The target was a phage ABA sandwich domain-containing protein from Bacillaceae.

Target sequence: MNKKDRIVREILGWKEHGKNCWYDVEKDAFVHESYFLPEKFMEHAMVIVKKLEMFGVKYRTNGVSIVCFDNAVGTGATLPEAITDAAYALIEDYYSVAENRS

Starting nanobody (VHH), numbered sequentially along the chain: QVQLQESGGGLVEAGGSLRLSCLGSGLIYSFSMVGWFRQAPGKEREFVASIFWRIGLINYADSVKGRFTISRDNAKNTVYLQMSSLKPEDTAVYYCAGSLSVTKLVWGQGTQVTVSS

Co-folded model of the target and the binder:
Amino acid sequence: MNKKDRIVREILGWKEHGKNCWYDVEKDAFVHESYFLPEKFMEHAMVIVKKLEMFGVKYRTNGVSIVCFDNAVGTGATLPEAITDAAYALIEDYYSVAENRS
Amino acid sequence: QVQLQESGGGLVEAGGSLRLSCLGSGLIYSFSMVGWFRQAPGKEREFVASIFWRIGLINYADSVKGRFTISRDNAKNTVYLQMSSLKPEDTAVYYCAGSLSVTKLVWGQGTQVTVSS
Repeated sequence: MNKKDRIVREILGWKEHGKNCWYDVEKDAFVHESYFLPEKFMEHAMVIVKKLEMFGVKYRTNGVSIVCFDNAVGTGATLPEAITDAAYALIEDYYSVAENRS
Repeated sequence: QVQLQESGGGLVEAGGSLRLSCLGSGLIYSFSMVGWFRQAPGKEREFVASIFWRIGLINYADSVKGRFTISRDNAKNTVYLQMSSLKPEDTAVYYCAGSLSVTKLVWGQGTQVTVSS
């Protein structure tokens, strides 16, 4: 499962539906994976940021290439890439802890 | 359609405790995140506590840290907020909310908590 798939599932709450598609439970509609490109578009990356901040996660950045969500750090050549990388790092930190706890 | 219903609010004296419940109809695990928010009269709605459903990440607002505890019971499709050491400034309507889509949340109707001095 790639970085985007993990972010979509764990942060956005979409359900996997076959190849290249997601099911948006609230809208009862299918969404092609090309509709959400947070590594490319700042508007899509900011959806991740706004949702995490709404639920209490602290967002910090140098504005260009480094992003922190709480203690999870992400980097990238662009701010959208750094945001996406940091969101994945946040999930991976807690995913590893959750697996170890049972 | 998934819905959320809060309960457990009421009148309590300062220093007291309450437990709020957020019951989801249908598929509560359809939410990626469930959280508690509150709104006092004339103020903006503010974040209180949250839990990421699958990975168990928990967050608290600084103003409630150490006093409030969020938890879940998967078998009952319920998220709880245990409130202790309540203060008059905790008086508000408390809402639970769940994240279902990119931009949208599902909100409960709210439950009033009143802390008297």

Nothing here was measured; all structures and outcomes are computational predictions.

The first variant changed the binder's Ser99 to Thr. This CDR3 serine hydrogen-bonded to Lys51 and lay against Phe55, both on a target helix. The edit tended to worsen predicted binding and was dropped. No reliable pose emerged, so the cost of an added methyl group went unexplained.

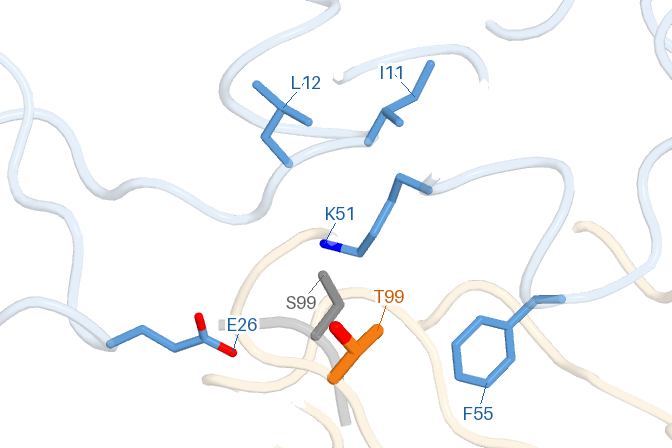
Ser99 to Thr near Lys51 and Phe55, with the old side chain gray, the new one orange and target residues blue. In every panel, a dashed line is a polar contact in that particular model; some don't hold up in repeat predictions, and the text doesn't count them.

Next came Met33 to Tyr in CDR1 with Arg54 to Lys in CDR2. The methionine touched target Ile11, Lys51 and Phe55, while the arginine formed a salt bridge with target Glu10, near Arg9. Once both edits were introduced, the predicted interaction weakened greatly, and they were discarded. The pose was uncertain. A rigid ring may have fitted poorly in place of flexible methionine, but either edit could have been responsible.

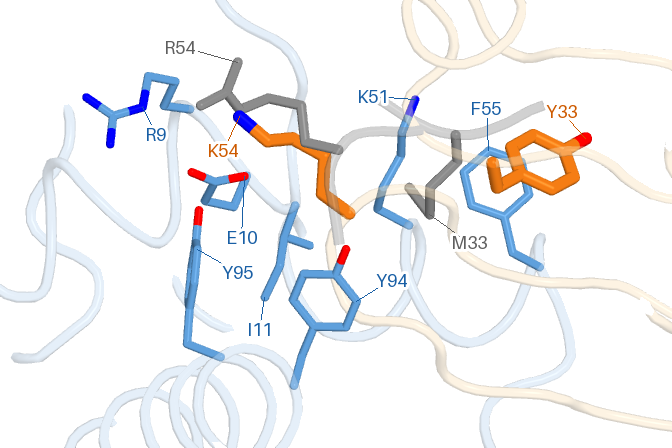
Met33 to Tyr and Arg54 to Lys, with target Arg9, Glu10, Ile11, Lys51 and Phe55.

Ser99 to Asp placed a negative charge at the binder position beside target Lys51 and Phe55. Following this edit, the modelled complex was less stable, so serine stayed. There was no dependable pose to inspect. Shielding a carboxylate from water next to phenylalanine may have cost more than pairing with lysine could repay.

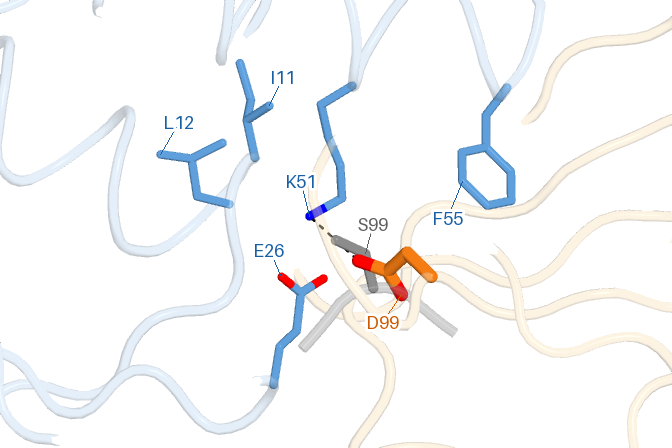
Ser99 to Asp, with target Leu12, Lys51 and Phe55.

Another variant combined Met33 to Leu with Phe52 to Ser. Met33 contacted target Ile11, Lys51 and Phe55, and the CDR2 phenylalanine covered target Leu52 and Val57. Predicted binding showed a large loss relative to the best design so far, still the starting one, and neither edit was kept. The binder could not be placed with confidence. Removing the ring plausibly left hydrophobic surface uncovered, although leucine may also have contributed.

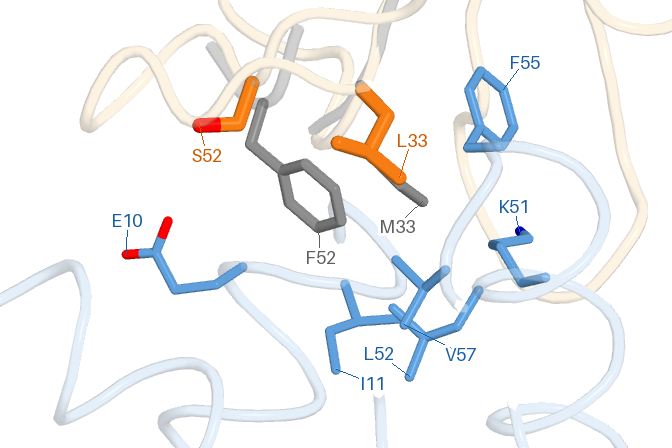
Met33 to Leu and Phe52 to Ser, laid onto the earlier design's pose, with target Ile11, Leu52, Phe55 and Val57.

Lys104 to Tyr and Leu105 to Asn were made together in CDR3. The lysine rested against target Glu26, and the leucine against target Met54 and Phe55. This variant showed improved predicted binding and became the best design so far. Tyr104 still touched Glu26, while Asn105 kept Met54, left Phe55 and hydrogen-bonded to Lys51. The binder's framework Trp107 also reached Met54, although its Leu100 lost Glu26 and its Lys65 came near the like-charged target Lys58. An amide suits a lysine partner and may have helped, but the two edits were not separated.

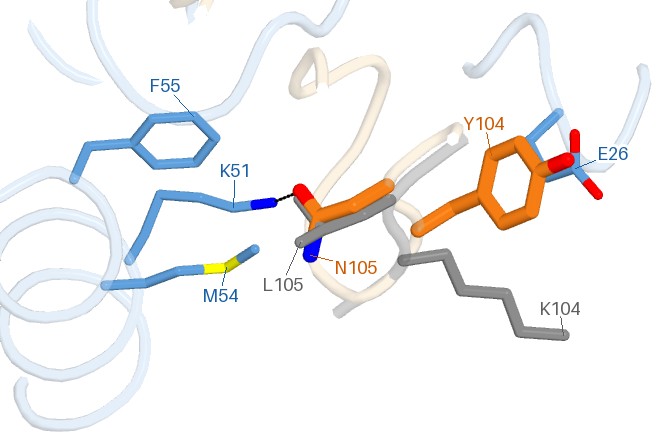
Lys104 to Tyr and Leu105 to Asn, with target Glu26, Lys51, Met54 and Phe55.

On that design, Leu57 to Arg replaced a CDR2 residue lying against the target's helical Leu90 and Tyr94. The edit tended to improve predicted binding and was carried forward. Arg57 formed a salt bridge with Asp70 in a target loop and retained Leu90, though not Tyr94. Elsewhere, the binder's Ser32 gained contact with target Glu10, and Ser101 made a backbone-to-backbone hydrogen bond with target Leu12. Arginine probably fitted because its hydrocarbon stem could cover leucine while its charged tip reached the acid.

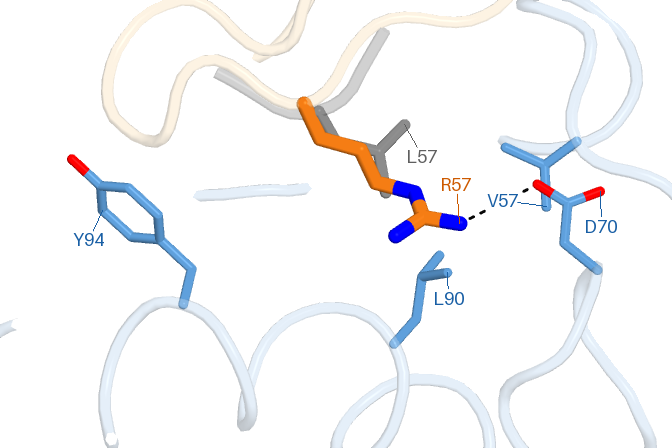
Leu57 to Arg, with target Asp70, Leu90 and Tyr94.

Val102 to Pro followed in CDR3. The valine touched target Leu12, Trp14 and Val47, and its backbone hydrogen-bonded to target Lys51. Once proline was introduced, the predicted interaction strengthened greatly, and this became the best design so far. Pro102 kept only Leu12 and Trp14. The binder's Arg57 gained Tyr94, but hydrogen bonds from its Arg54 and Ser101 to target Arg9 and Glu26, respectively, disappeared. The contacts alone did not explain the gain. Proline may have stiffened the loop in a suitable shape while offering a nonpolar ring to tryptophan.

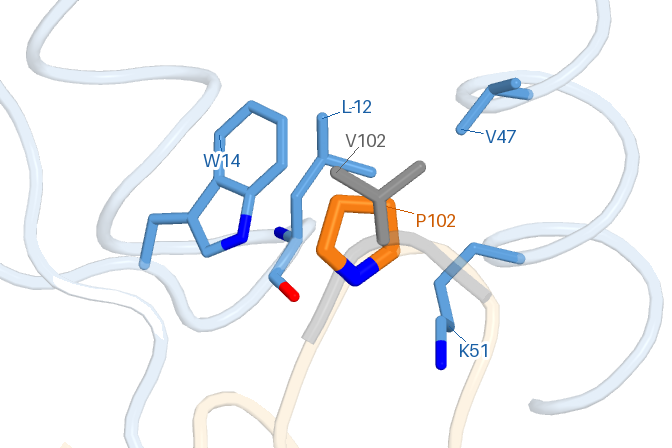
Val102 to Pro, with target Leu12, Trp14, Val47 and Lys51.

Ser101 to Gln lengthened the neighboring binder residue, whose backbone hydrogen-bonded to target Leu12 and Lys51. Following the edit, the modelled complex was much less stable, and serine was retained. Gln101 preserved those bonds, added one to target Asp24 and pressed against Asp24, Val25 and Glu26. These additions did not account for the loss; the larger side chain may have crowded the loop or shed water at too high a cost.

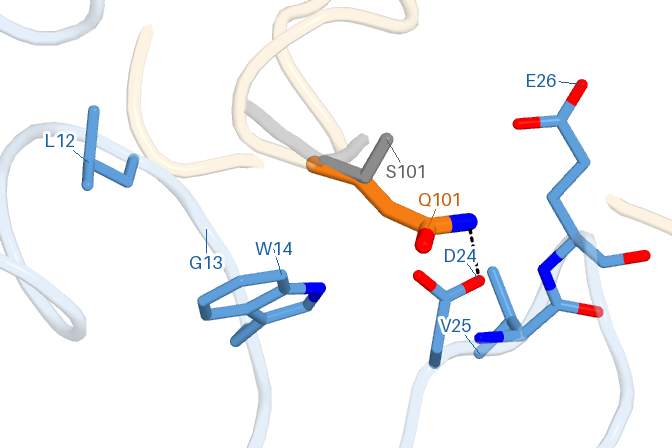
Ser101 to Gln, with target Leu12, Asp24, Val25 and Glu26.

Ser99 to Ile removed the binder hydroxyl that bonded to target Lys51 beside Phe55. Predicted binding was about level with the best design so far, and the edit was not adopted. Ile99 touched Leu12, Lys51 and Phe55, while the binder's Met33 lost Ile11 and Lys51, and its Asn59 lost a hydrogen bond to Asp70. Nonpolar contact may have offset these losses. Isoleucine branches as threonine does, so branching alone could not explain the earlier threonine result, which also came from a different parent design.

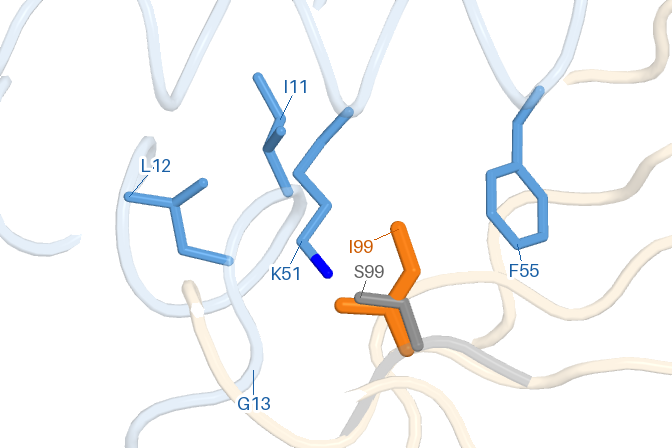
Ser99 to Ile, with target Leu12, Lys51 and Phe55.

Ser30 to Ala altered a CDR1 residue whose backbone hydrogen-bonded to Lys15 on a target strand. The variant showed essentially unchanged predicted binding, and serine stayed. Alanine made the same bond, which suggested that the hydroxyl contributed little.

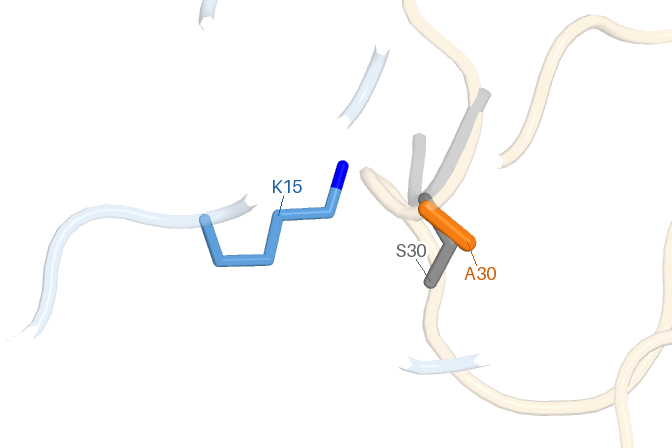
Ser30 to Ala, with target Lys15.

Leu100 to Val shortened a CDR3 side chain resting on the target's loop residues Val25 and Glu26. This edit tended to leave predicted binding alone and was not taken forward. Val100 only grazed target Leu12, Gly13, Trp14 and Glu26, while the binder's Ser99 gained a hydrogen bond to the Leu12 backbone. Either the leucine contacts mattered little or the new bond compensated.

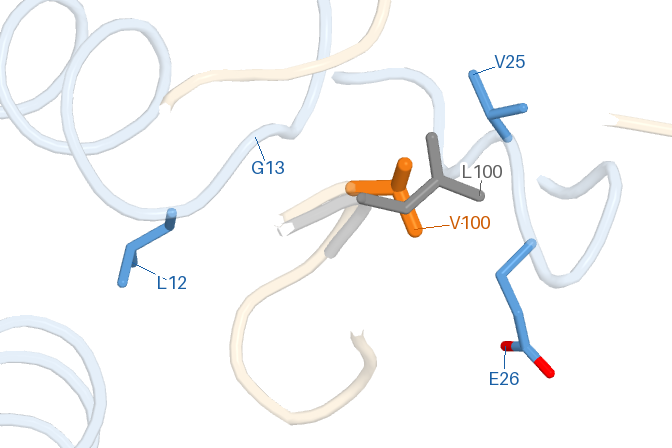
Leu100 to Val, with target Leu12, Gly13, Val25 and Glu26.

Arg57 to Trp was paired with Asn105 to Met. The arginine bridged to target Asp70 and touched Leu90 and Tyr94; the asparagine bonded to target Lys51 and touched Met54. Once both edits were introduced, the predicted interaction weakened, and they were set aside. Trp57 hydrogen-bonded to Tyr94 and lay against it and Val97, while Met105 contacted Met54 and Phe55. The binder's Asn59 lost Gly56 and Asp70, and its Ile55 lost Ile91. The new hydrophobic contacts apparently did not replace the links to Asp70 and Lys51, though each edit's share was unknown.

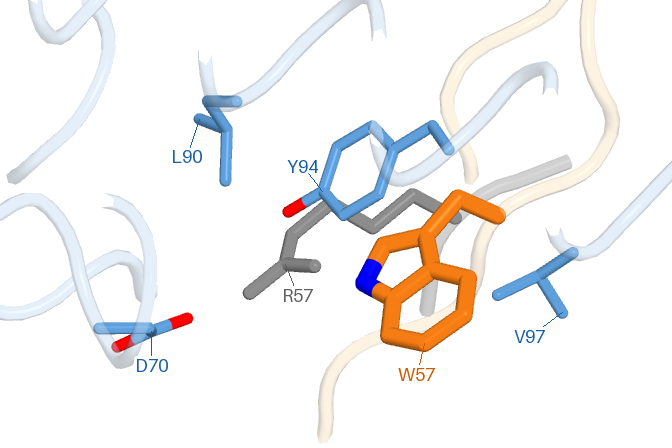
Arg57 to Trp, with target Asp70, Leu90, Tyr94 and Val97.

Pro102 to Glu exchanged the binder's ring against target Leu12 and Trp14 for a flexible acid. Following this edit, the modelled complex was less stable, so proline remained. Glu102 hydrogen-bonded to Trp14, touched Val47 and formed a salt bridge with target Lys27, but sat close to the acidic Asp24 and Glu26. Charge repulsion and lost loop rigidity probably outweighed the new pairing.

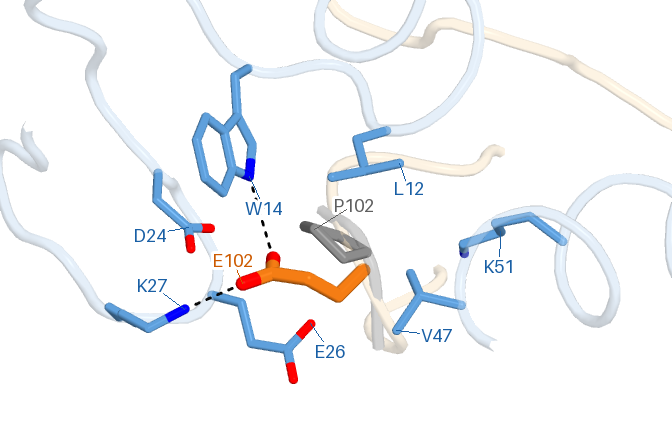
Pro102 to Glu, with target Trp14, Asp24, Glu26 and Lys27.

Ser32 to Met enlarged a CDR1 residue that touched target Glu10 and Ile11 and hydrogen-bonded to the Ile11 backbone. Predicted binding fell below that of the best design so far, and the edit was dropped. Met32 lay along Ile11, Leu12 and Gly13 without the hydrogen bond, and the binder's Arg54, Arg57 and Leu100 lost packing contacts. A small hydroxyl seemed better suited to this close approach to the target backbone.

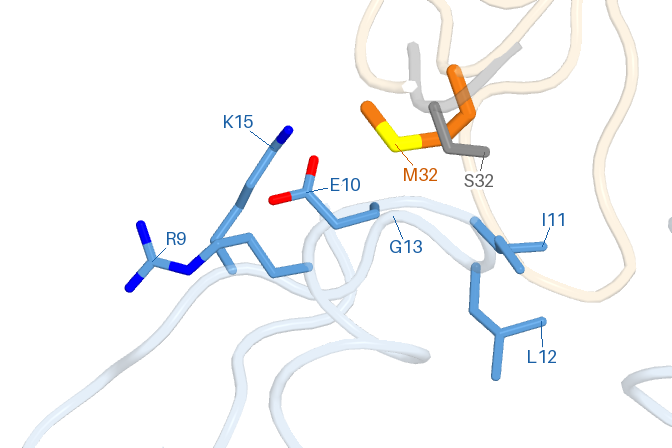
Ser32 to Met, with target Glu10, Ile11, Leu12 and Gly13.

Ser32 to Trp was combined with Gly56 to Val in CDR2. The serine bonded to the target's Ile11 backbone, while the glycine only brushed target Tyr94. The variant showed greatly reduced predicted binding and was discarded. Trp32 touched Glu10, Ile11 and Ile91 but lacked the hydrogen bond, and Val56 remained marginal to the interface. The binder's Arg54 stopped packing against Arg9 and Glu10, although CDR3 gained contacts. Tryptophan's bulk could have been responsible, as could replacing a flexible loop glycine.

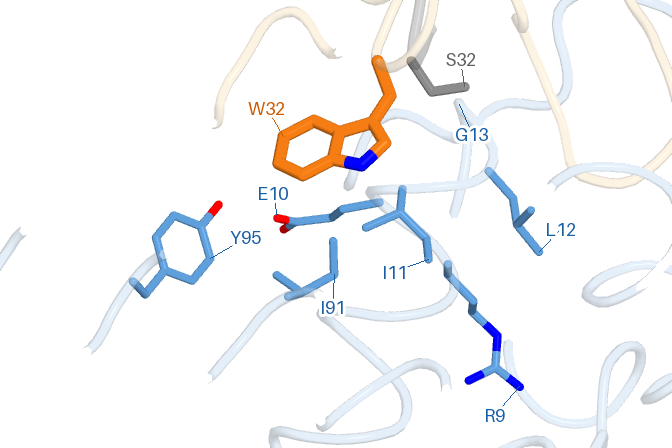
Ser32 to Trp, with target Arg9, Glu10, Ile11 and Ile91.

Arg57 to Phe came with Ser101 to Asn. The binder's arginine engaged target Asp70, Leu90 and Tyr94, and the serine's backbone bonded to target Leu12 and Lys51. The pair tended to worsen predicted binding and was not kept. Phe57 retained only Tyr94. Asn101 preserved the backbone bonds, touched Trp14 and hydrogen-bonded to Asp24 and Glu26. Both the missing salt bridge and the enlargement at 101 echoed earlier losses, so neither could be singled out.

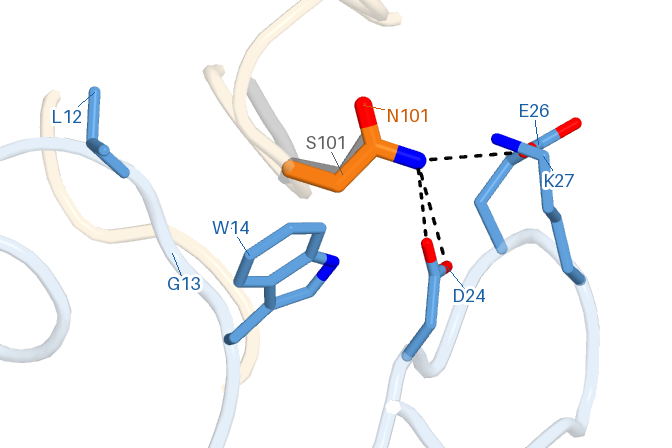
Ser101 to Asn, with target Leu12, Trp14, Asp24 and Glu26.

Ser32 to Leu and Ser50 to Val replaced binder serines that hydrogen-bonded to the target backbone, at Ile11 and Phe55 respectively. Once these edits were introduced, the predicted interaction weakened greatly, and both were dropped. No trustworthy pose was obtained. Neither new side chain could donate a hydrogen bond, a plausible cause that was not isolated to either site.

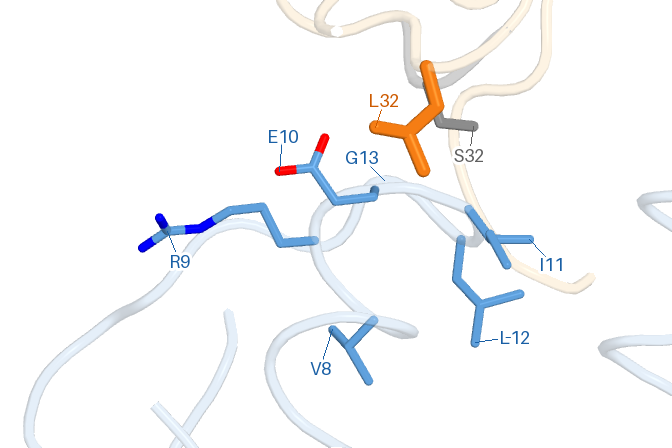
Ser32 to Leu, with target Glu10, Ile11, Leu12 and Gly13.

The best design overall carried Leu57 to Arg, Val102 to Pro, Lys104 to Tyr and Leu105 to Asn. Its interface was modelled with confidence, and its predicted binding was far better than the starting design's.

Final sequence: QVQLQESGGGLVEAGGSLRLSCLGSGLIYSFSMVGWFRQAPGKEREFVASIFWRIGRINYADSVKGRFTISRDNAKNTVYLQMSSLKPEDTAVYYCAGSLSPTYNVWGQGTQVTVSS

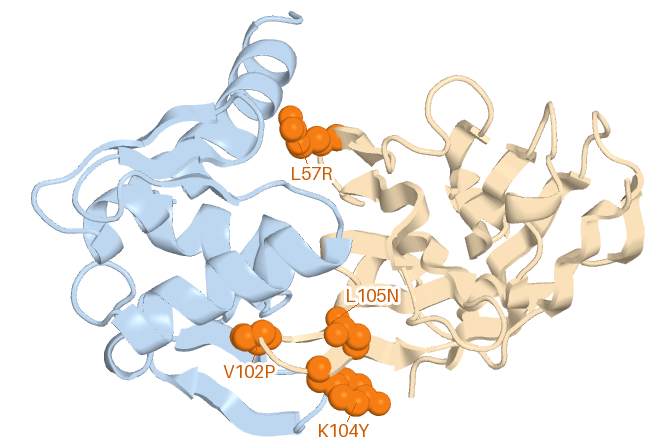
The final complex, with the target pale blue, the binder pale orange and side chains that differ from the start as orange spheres.

Overall, the predictions favored hydrophobic cover for the target's helical surface, with well-placed polar partners around it. Binder Met33, Phe37, Phe47, Phe52 and Trp107 together covered target Ile11, Leu52, Met54, Phe55 and Val57, while binder Ile55 met target Ile91 and Tyr94. Small hydroxyls at binder positions 32 and 50 bonded to the target backbone, and arginines at 54 and 57 paired with target Glu10 and Asp70. Evidence from single edits was clearest for serine at 32, arginine at 57, serine at 101 and proline at 102, the last facing target Leu12 and Trp14. Tyr104 and Asn105 were favored as a pair, beside target Glu26 and Lys51. Binder position 30 tolerated alanine, 99 isoleucine and 100 valine.

The predictions argued against bulk at binder positions 32 and 101, threonine or aspartate at 99, and an acid at 102 near target Asp24 and Glu26. Replacing Ser50, Met33, Phe52, Arg54 or Gly56, or putting an aromatic ring at 57, was also disfavored, though only in paired edits. Added contacts were a poor guide: this target appeared to favor compact side chains wherever backbone hydrogen bonds drew the two chains close.